The target is an N-acetyltransferase domain-containing protein from Thermoprotei: MESLEEDSSSLLKVRVRIATPTDKLAVVRILRKSFTGSYRYWSIRDMDETLVLVAELGNRVVGVAEVYTSFVEGYGKVGVVYFLAVDREYRGMGIGRTLVLEAEKLFKRERCLYSAASTVASNTASQRLFRSLGYSLFTRENRVYWDLVDALSAYEDDVVMAKKL

The starting design is a 70-residue minibinder: MFFFSSSDFRRNRYRRQFVALIFELLERGAFDDFYDTLPASEQALFLEYKAEVELFEALSAEDEEEEEEQ

Co-folded model of the target and the binder:
Amino acid sequence: MESLEEDSSSLLKVRVRIATPTDKLAVVRILRKSFTGSYRYWSIRDMDETLVLVAELGNRVVGVAEVYTSFVEGYGKVGVVYFLAVDREYRGMGIGRTLVLEAEKLFKRERCLYSAASTVASNTASQRLFRSLGYSLFTRENRVYWDLVDALSAYEDDVVMAKKL
Amino acid sequence: MFFFSSSDFRRNRYRRQFVALIFELLERGAFDDFYDTLPASEQALFLEYKAEVELFEALSAEDEEEEEEQ
Repeated sequence: MESLEEDSSSLLKVRVRIATPTDKLAVVRILRKSFTGSYRYWSIRDMDETLVLVAELGNRVVGVAEVYTSFVEGYGKVGVVYFLAVDREYRGMGIGRTLVLEAEKLFKRERCLYSAASTVASNTASQRLFRSLGYSLFTRENRVYWDLVDALSAYEDDVVMAKKL
Repeated sequence: MFFFSSSDFRRNRYRRQFVALIFELLERGAFDDFYDTLPASEQALFLEYKAEVELFEALSAEDEEEEEEQ
């Protein structure tokens, strides 16, 4: 609400906003560099089926989150962080964290009861990030994984990460 | 708000797994071997999915190349 001083001090702060069509090329570049195979294919193809958030540093797009909501019996409305990517040259600046926190604010406004995401076992960076944000992690031996796998489209993923909002 | 339930467009589990298989086979160079194991009716469908994937990937890569030439 309070307007920022729109001077040079904002050049070092990450700002998150909803993507516009003029962001498409920058977003596609980040996604293609962040994912391969089917993950890359769906991350780009599903931009039109999700709400796309971008993180900016100055006037440069440096991060992307694709989010949506889904109703899950037993869980109510679940906010899904579908894809999350940060420009490799801008890692270590809390950009991924900021994107997830902004997504959670949107999920709360949409009256989601949970926020969830999924990843592969080898993606320890993602697991650490979500755990640091208070998410619990569930693998296939846990019922929660199976309860959420369809809503998350997590058919290739090993770990479901979920947090009650 | 712009959020809407998107669970319906995510229901196609077979399509998601099929695309994942196509990418894995292409990365390993095993597409032809697997393709040859399929009945003829399934071969036609498999080729349609492969062509769709390859076209989409080519279009997104061309966008990236044009940006670099600027």

The site centres on a target helix bearing Tyr41, Trp42, Ile44 and Arg45. Nearby lie the target's basic Arg32 and Arg40, a loop with Tyr155 and Glu156, and a strand with Tyr68 and Thr69. The binder meets these with its first and third helices and its N-terminal loop.

Structures and binding changes alike come from computation, not measurement. Each variant is compared with the template, the best design so far.

Binder Arg16 packs against target Trp42 and Tyr155, forms a salt bridge with Asp46 and hydrogen-bonds to Tyr82, while binder Ser60 hydrogen-bonds to target Arg32. Is the design a worse binder after Arg16His and Ser60Tyr?

Result: No, predicted binding is about the same, and the template stays. In a shifted pose, His16 keeps the aromatic neighbours but loses both polar links, while Tyr60 reaches target Val28 and Ile44. Gains and losses may cancel.

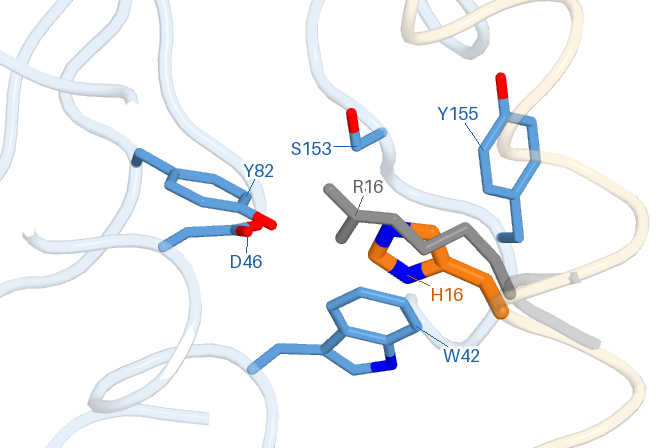
Arg16His near target Trp42, Asp46 and Tyr155, with the old side chain gray, the new one orange and target residues blue. In every panel, a dashed line is a polar contact in that particular model; the text goes by what most predictions agree on, which may be fewer bonds.

Binder Ala20 touches target Glu156, and binder Phe23 rests on target Gly37, Ser38 and Tyr41. How does a variant with Ala20Gln and Phe23His bind?

Result: More weakly than the template, by prediction, with no reliable pose. Glutamine may crowd position 20, or histidine may cover the patch poorly.

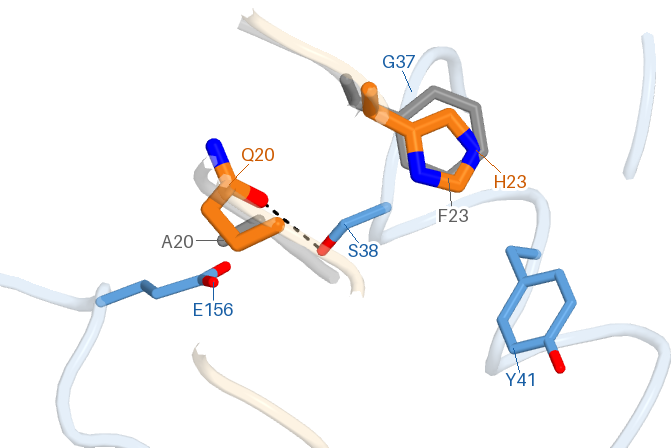
Phe23His and Ala20Gln with target Gly37, Ser38, Tyr41 and Glu156.

Binder Arg16 pairs with target Asp46, and binder Glu64 with target Arg32. Suppose we swap in Arg16Asp and Glu64Asp: is that an upgrade?

Result: No, a predicted downgrade, and the pose is uncertain. Asp16 would plausibly repel Asp46, and the shorter Asp64 might miss Arg32.

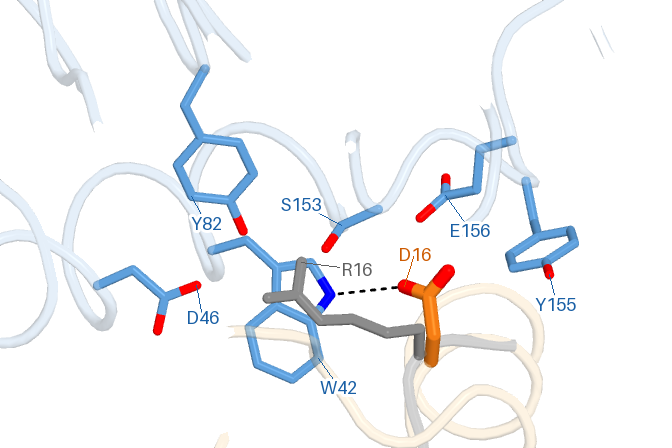
Arg16Asp among target Trp42, Asp46, Tyr155 and Glu156.

Binder Phe23 lies against target Tyr41, and binder Glu57 forms salt bridges with target Arg32 and Arg40. How does Phe23Thr with Glu57Phe stack up against the template?

Result: Behind it in predicted binding, with no settled placement. Losing the ring, the charge or both could be responsible.

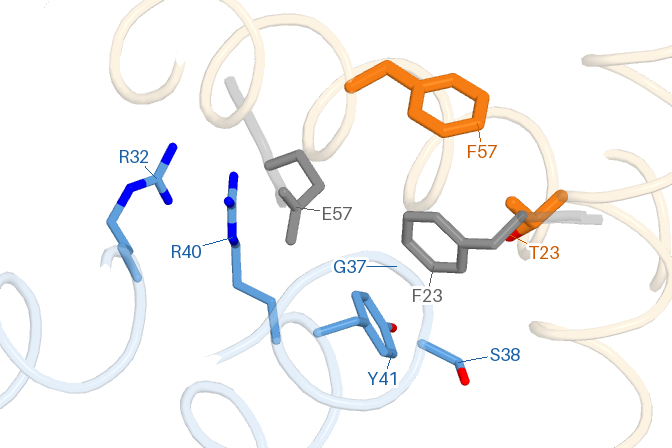
Phe23Thr and Glu57Phe beside target Arg32, Arg40 and Tyr41.

Take the same two binder positions, facing the same patch and arginines. Would Phe23His with Glu57Tyr bind less well?

Result: Yes, it is expected to, and again the pose is unclear. Histidine keeps a ring, but a smaller, more polar one, and tyrosine cannot replace a salt bridge.

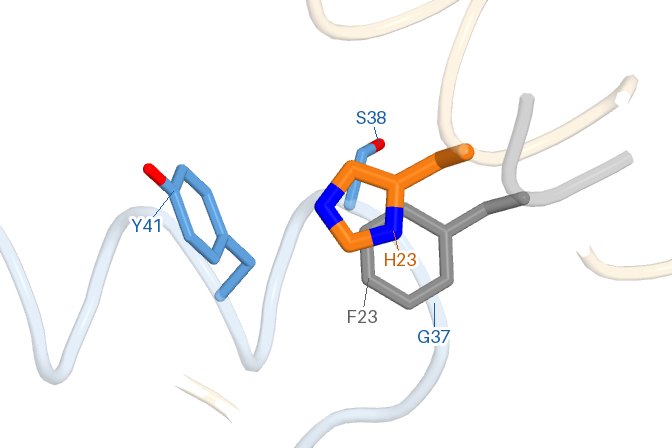
Phe23His beside target Gly37, Ser38 and Tyr41.

Binder Arg16, Glu52 and Glu57 pair with target Asp46, Arg45 and Arg32/Arg40 respectively, while binder Ala61 grazes Arg32. Do Arg16Tyr, Glu52Phe, Glu57Tyr and Ala61Asp bring stronger binding?

Result: No, modelled binding weakens greatly, leaving no dependable pose. Trading so many charge pairs for bulky rings may be too much at once.

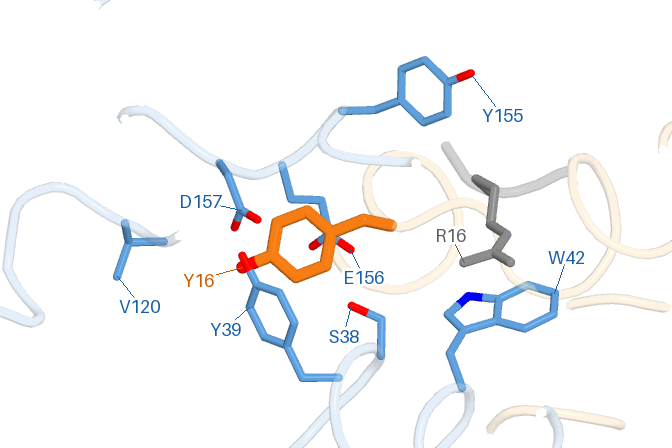
Arg16Tyr overlaid on the template's pose, near target Trp42, Tyr155 and Glu156.

Binder Phe9 and Ala61 only brush target Asp46 and Arg32, whereas binder Phe23 covers the Tyr41 patch and Glu57 holds the arginines. Is the binder worse after Phe9Asn, Phe23Gln, Glu57Leu and Ala61Glu?

Result: Yes, far worse by prediction, with no trustworthy pose. Suspicion falls on positions 23 and 57 again, though neither is tested alone.

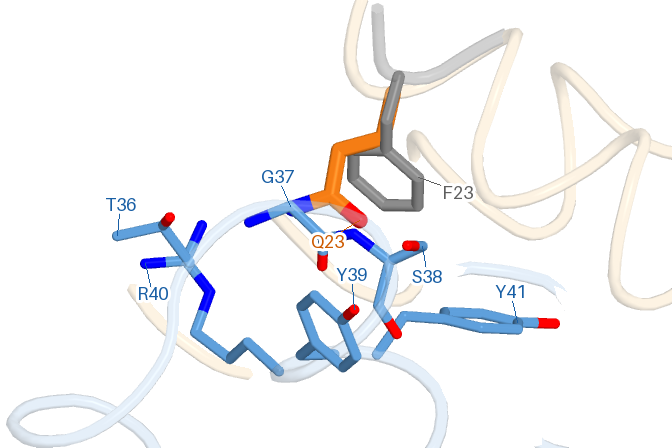
Phe23Gln overlaid on the template's pose, near target Gly37, Ser38 and Tyr41.

Binder Ser6 meets target Tyr68 and Thr69, Phe23 meets target Tyr41, Glu52 target Arg45, and Ser60 target Arg32. How does a variant with Ser6Pro, Phe23Tyr, Glu52Lys and Ser60Tyr bind?

Result: More tightly, the model predicts, and it becomes the template. Tyr23 keeps the patch, Tyr60 packs against target Val28 and Ile44, and the shifted pose lets binder Asn12 hydrogen-bond to target Ser153. Yet Pro6 has no steady partner, Lys52 faces a like charge, and binder Glu57 loses its bridge to Arg32. The added packing may outweigh these costs, but Tyr60 brought no net gain alongside His16, so the credit is uncertain.

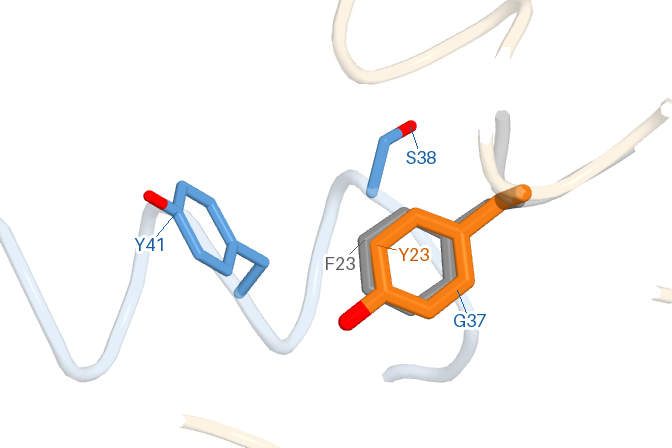
Phe23Tyr beside target Gly37, Ser38 and Tyr41.

Binder Arg16 still lies by target Trp42, Asp46, Tyr82 and Tyr155, while binder Leu45 and Leu55 have no steady target partners. Would Arg16His, Leu45Val and Leu55Ala be an upgrade?

Result: Yes, a predicted upgrade, and all three carry forward. His16 packs against Trp42 and Tyr155 and hydrogen-bonds to Trp42, while Val45 and Ala55 stay out of contact. The Asp46 salt bridge appears dispensable. Since His16 also featured in a level variant, its setting or its companions probably matter.

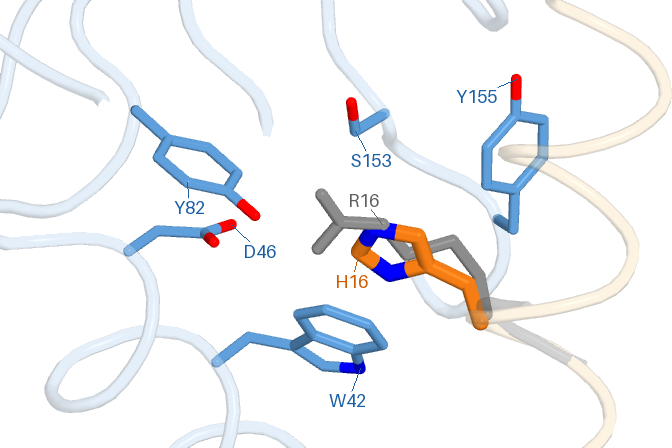
Arg16His among target Trp42, Asp46, Tyr82 and Tyr155.

Binder Arg13 leans on target Tyr155, Phe56 on target Arg40, Tyr41 and Ile44, and Glu64 pairs with target Arg32 and Arg40. Where do Arg13Ile, Phe56Tyr and Glu64Ser stand against the template?

Result: Far behind in computed binding, with an unresolved pose. Ser64 gives up the charge pairing, and a hydroxyl may fit poorly at 56, but the effects cannot be separated.

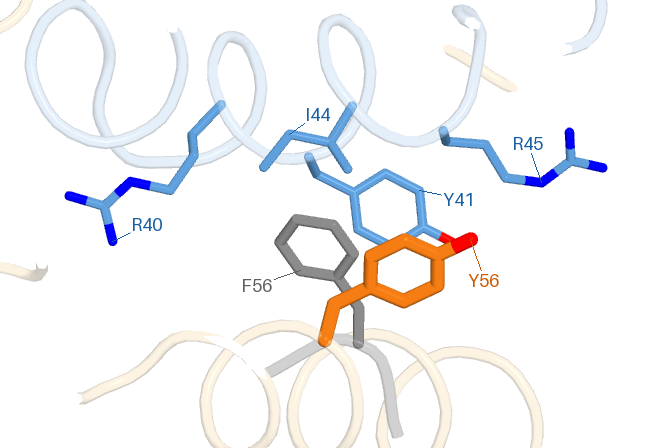
Phe56Tyr beside target Arg40, Tyr41, Ile44 and Arg45.

In the binder's loop, Phe4 touches target Glu49 and Thr50, and Ser5 hydrogen-bonds to target Ser70. Would Phe4Ile with Ser5His bind less well?

Result: No, it is predicted to bind better and becomes the template. His5 has no steady contact, but Ile4 packs against target Tyr68, and binder Phe2 and Ile4 both make backbone hydrogen bonds with target Thr69. Isoleucine favors extended backbones, which may help the loop lie along this strand.

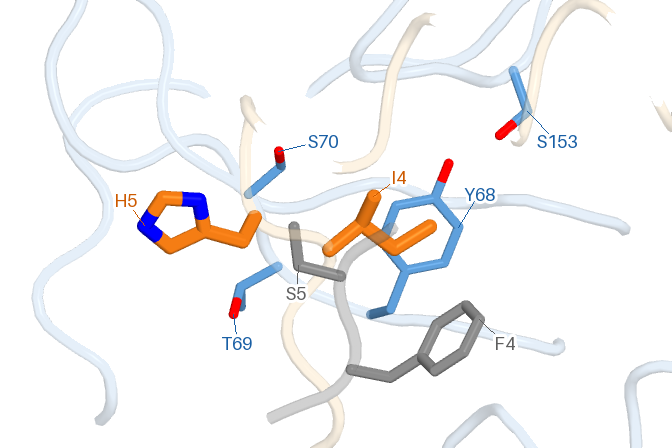
Phe4Ile and Ser5His near target Tyr68, Thr69 and Ser70, with the earlier binder overlaid on the variant's pose.

Binder Phe3 now covers target Thr69 to Phe71, Phe9 touches target Asp150 and Ala151, Arg13 pairs with Asp150, and His16 adjoins target Trp42 and Tyr155. Do Phe3Gly, Phe9Trp, Arg13Glu and His16Lys strengthen binding?

Result: No, predicted binding falls sharply, and no clear pose emerges. Likely costs include the missing ring at 3 and repulsion between Glu13 and Asp150.

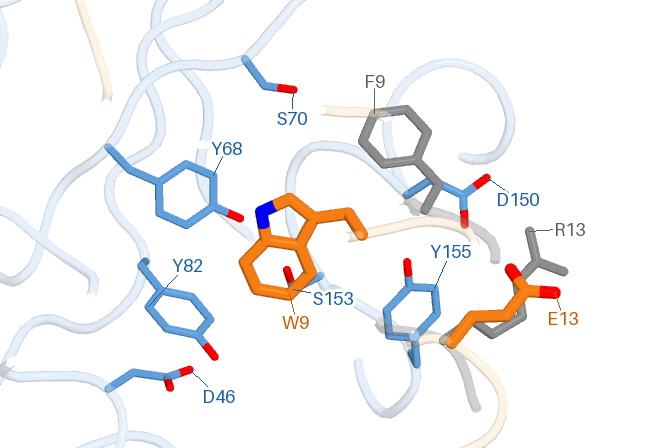
Phe9Trp and Arg13Glu overlaid on the template's pose, near target Asp150, Ser153 and Tyr155.

Binder Arg15 packs against target Trp42, and binder Ala61 skims target Arg32. Is the binder worse after Arg15Met and Ala61Tyr?

Result: Yes, much worse in the model, with no firm placement. Arginine's flat, charged tip may suit the tryptophan ring, or tyrosine may be too bulky at 61.

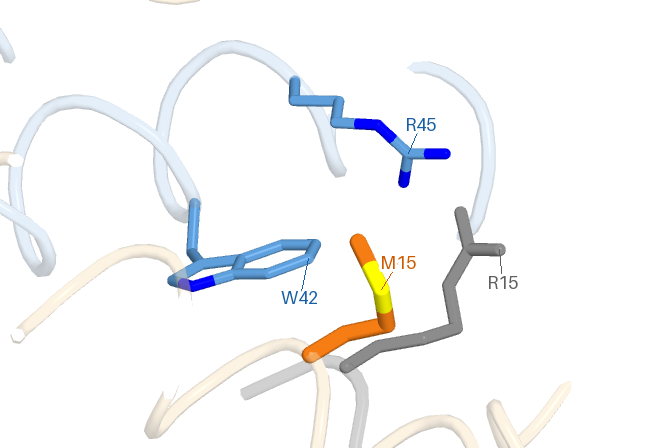
Arg15Met beside target Trp42 and Arg45.

Binder Arg13, Arg15, Tyr23 and Ala61 meet target Asp150, Trp42, Tyr41 and Arg32 respectively. How does a variant with Arg13Ile, Arg15Met, Tyr23Phe and Ala61Asn bind?

Result: Far more weakly, by prediction, and its pose is in doubt. Phenylalanine covered the same patch in the starting design, so the lost arginines are likelier causes.

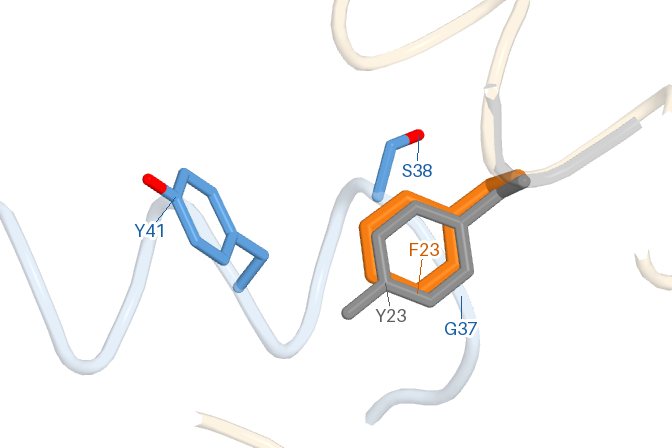
Tyr23Phe beside target Gly37, Ser38 and Tyr41.

Binder Arg15 rests on target Trp42, and binder Glu57 is now only just in reach of target Arg40. Would Arg15Lys and Glu57Ser be an upgrade?

Result: No, a large predicted downgrade, without a credible pose. These modest contacts do not explain its size. Charge alone may be insufficient at 15, or Glu57 may attract the arginines from a distance.

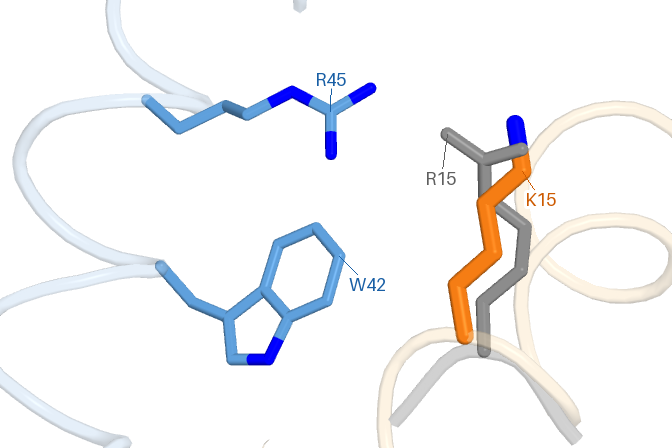
Arg15Lys beside target Trp42 and Arg45.

Binder Asn12 hydrogen-bonds to target Ser153, while binder Leu21 has no steady target contact. How does Asn12Lys with Leu21Glu compare with the template?

Result: It comes out ahead in predicted binding, and both substitutions stay. Lys12 hydrogen-bonds to target Ser153, Tyr155 and the backbone of Asp150, so its longer reach probably suits this polar stretch. Glu21 makes no steady contact but may help indirectly.

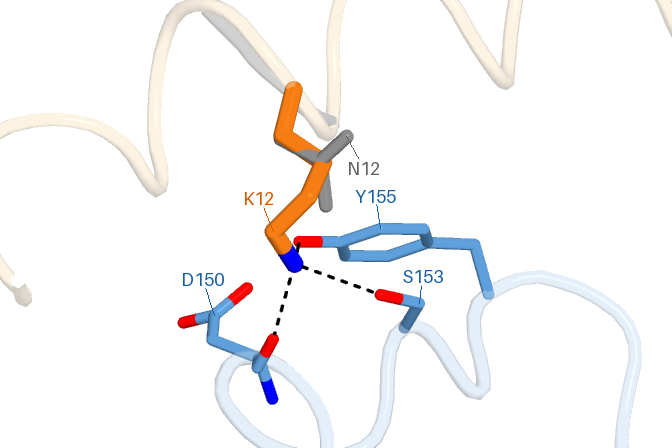
Asn12Lys with target Asp150, Ser153 and Tyr155.

This variant is the best overall, predicted to bind far better than the start: MFFIHPSDFRRKRYRHQFVAEIYELLERGAFDDFYDTLPASEQAVFLEYKAKVEAFEALYAEDEEEEEEQ

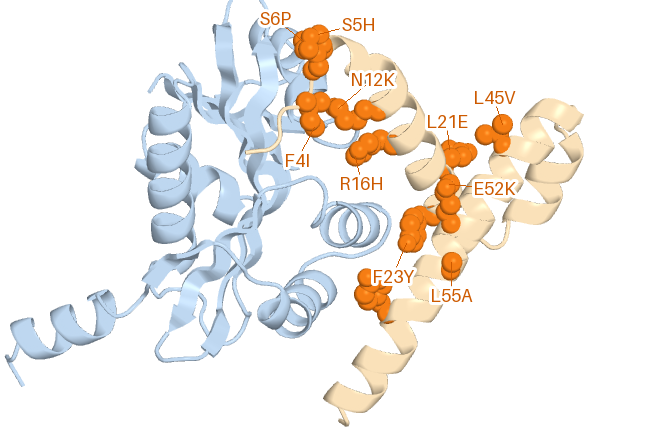
The final complex, with the target pale blue, the binder pale orange and side chains that differ from the start as orange spheres.

What, then, does this target want? The predictions favor a hydrophobic binder N-terminus, Met1 to Ile4, whose backbone pairs with target Thr69. On the binder's first helix, they favor Lys12 and Arg13 facing target Asp150 and Tyr155, Arg15, His16 and Val19 around target Trp42, and a large aromatic at 23 against target Tyr41. On its third helix, they favor Phe56 and Tyr60 over target Ile44, with glutamates near the target's arginines.

Most substitutions come in groups, so the warnings are provisional. The predictions disfavor smaller polar residues at binder position 23, acids at 13 or 16, and replacing binder Arg15, Glu57, Ala61 or Glu64.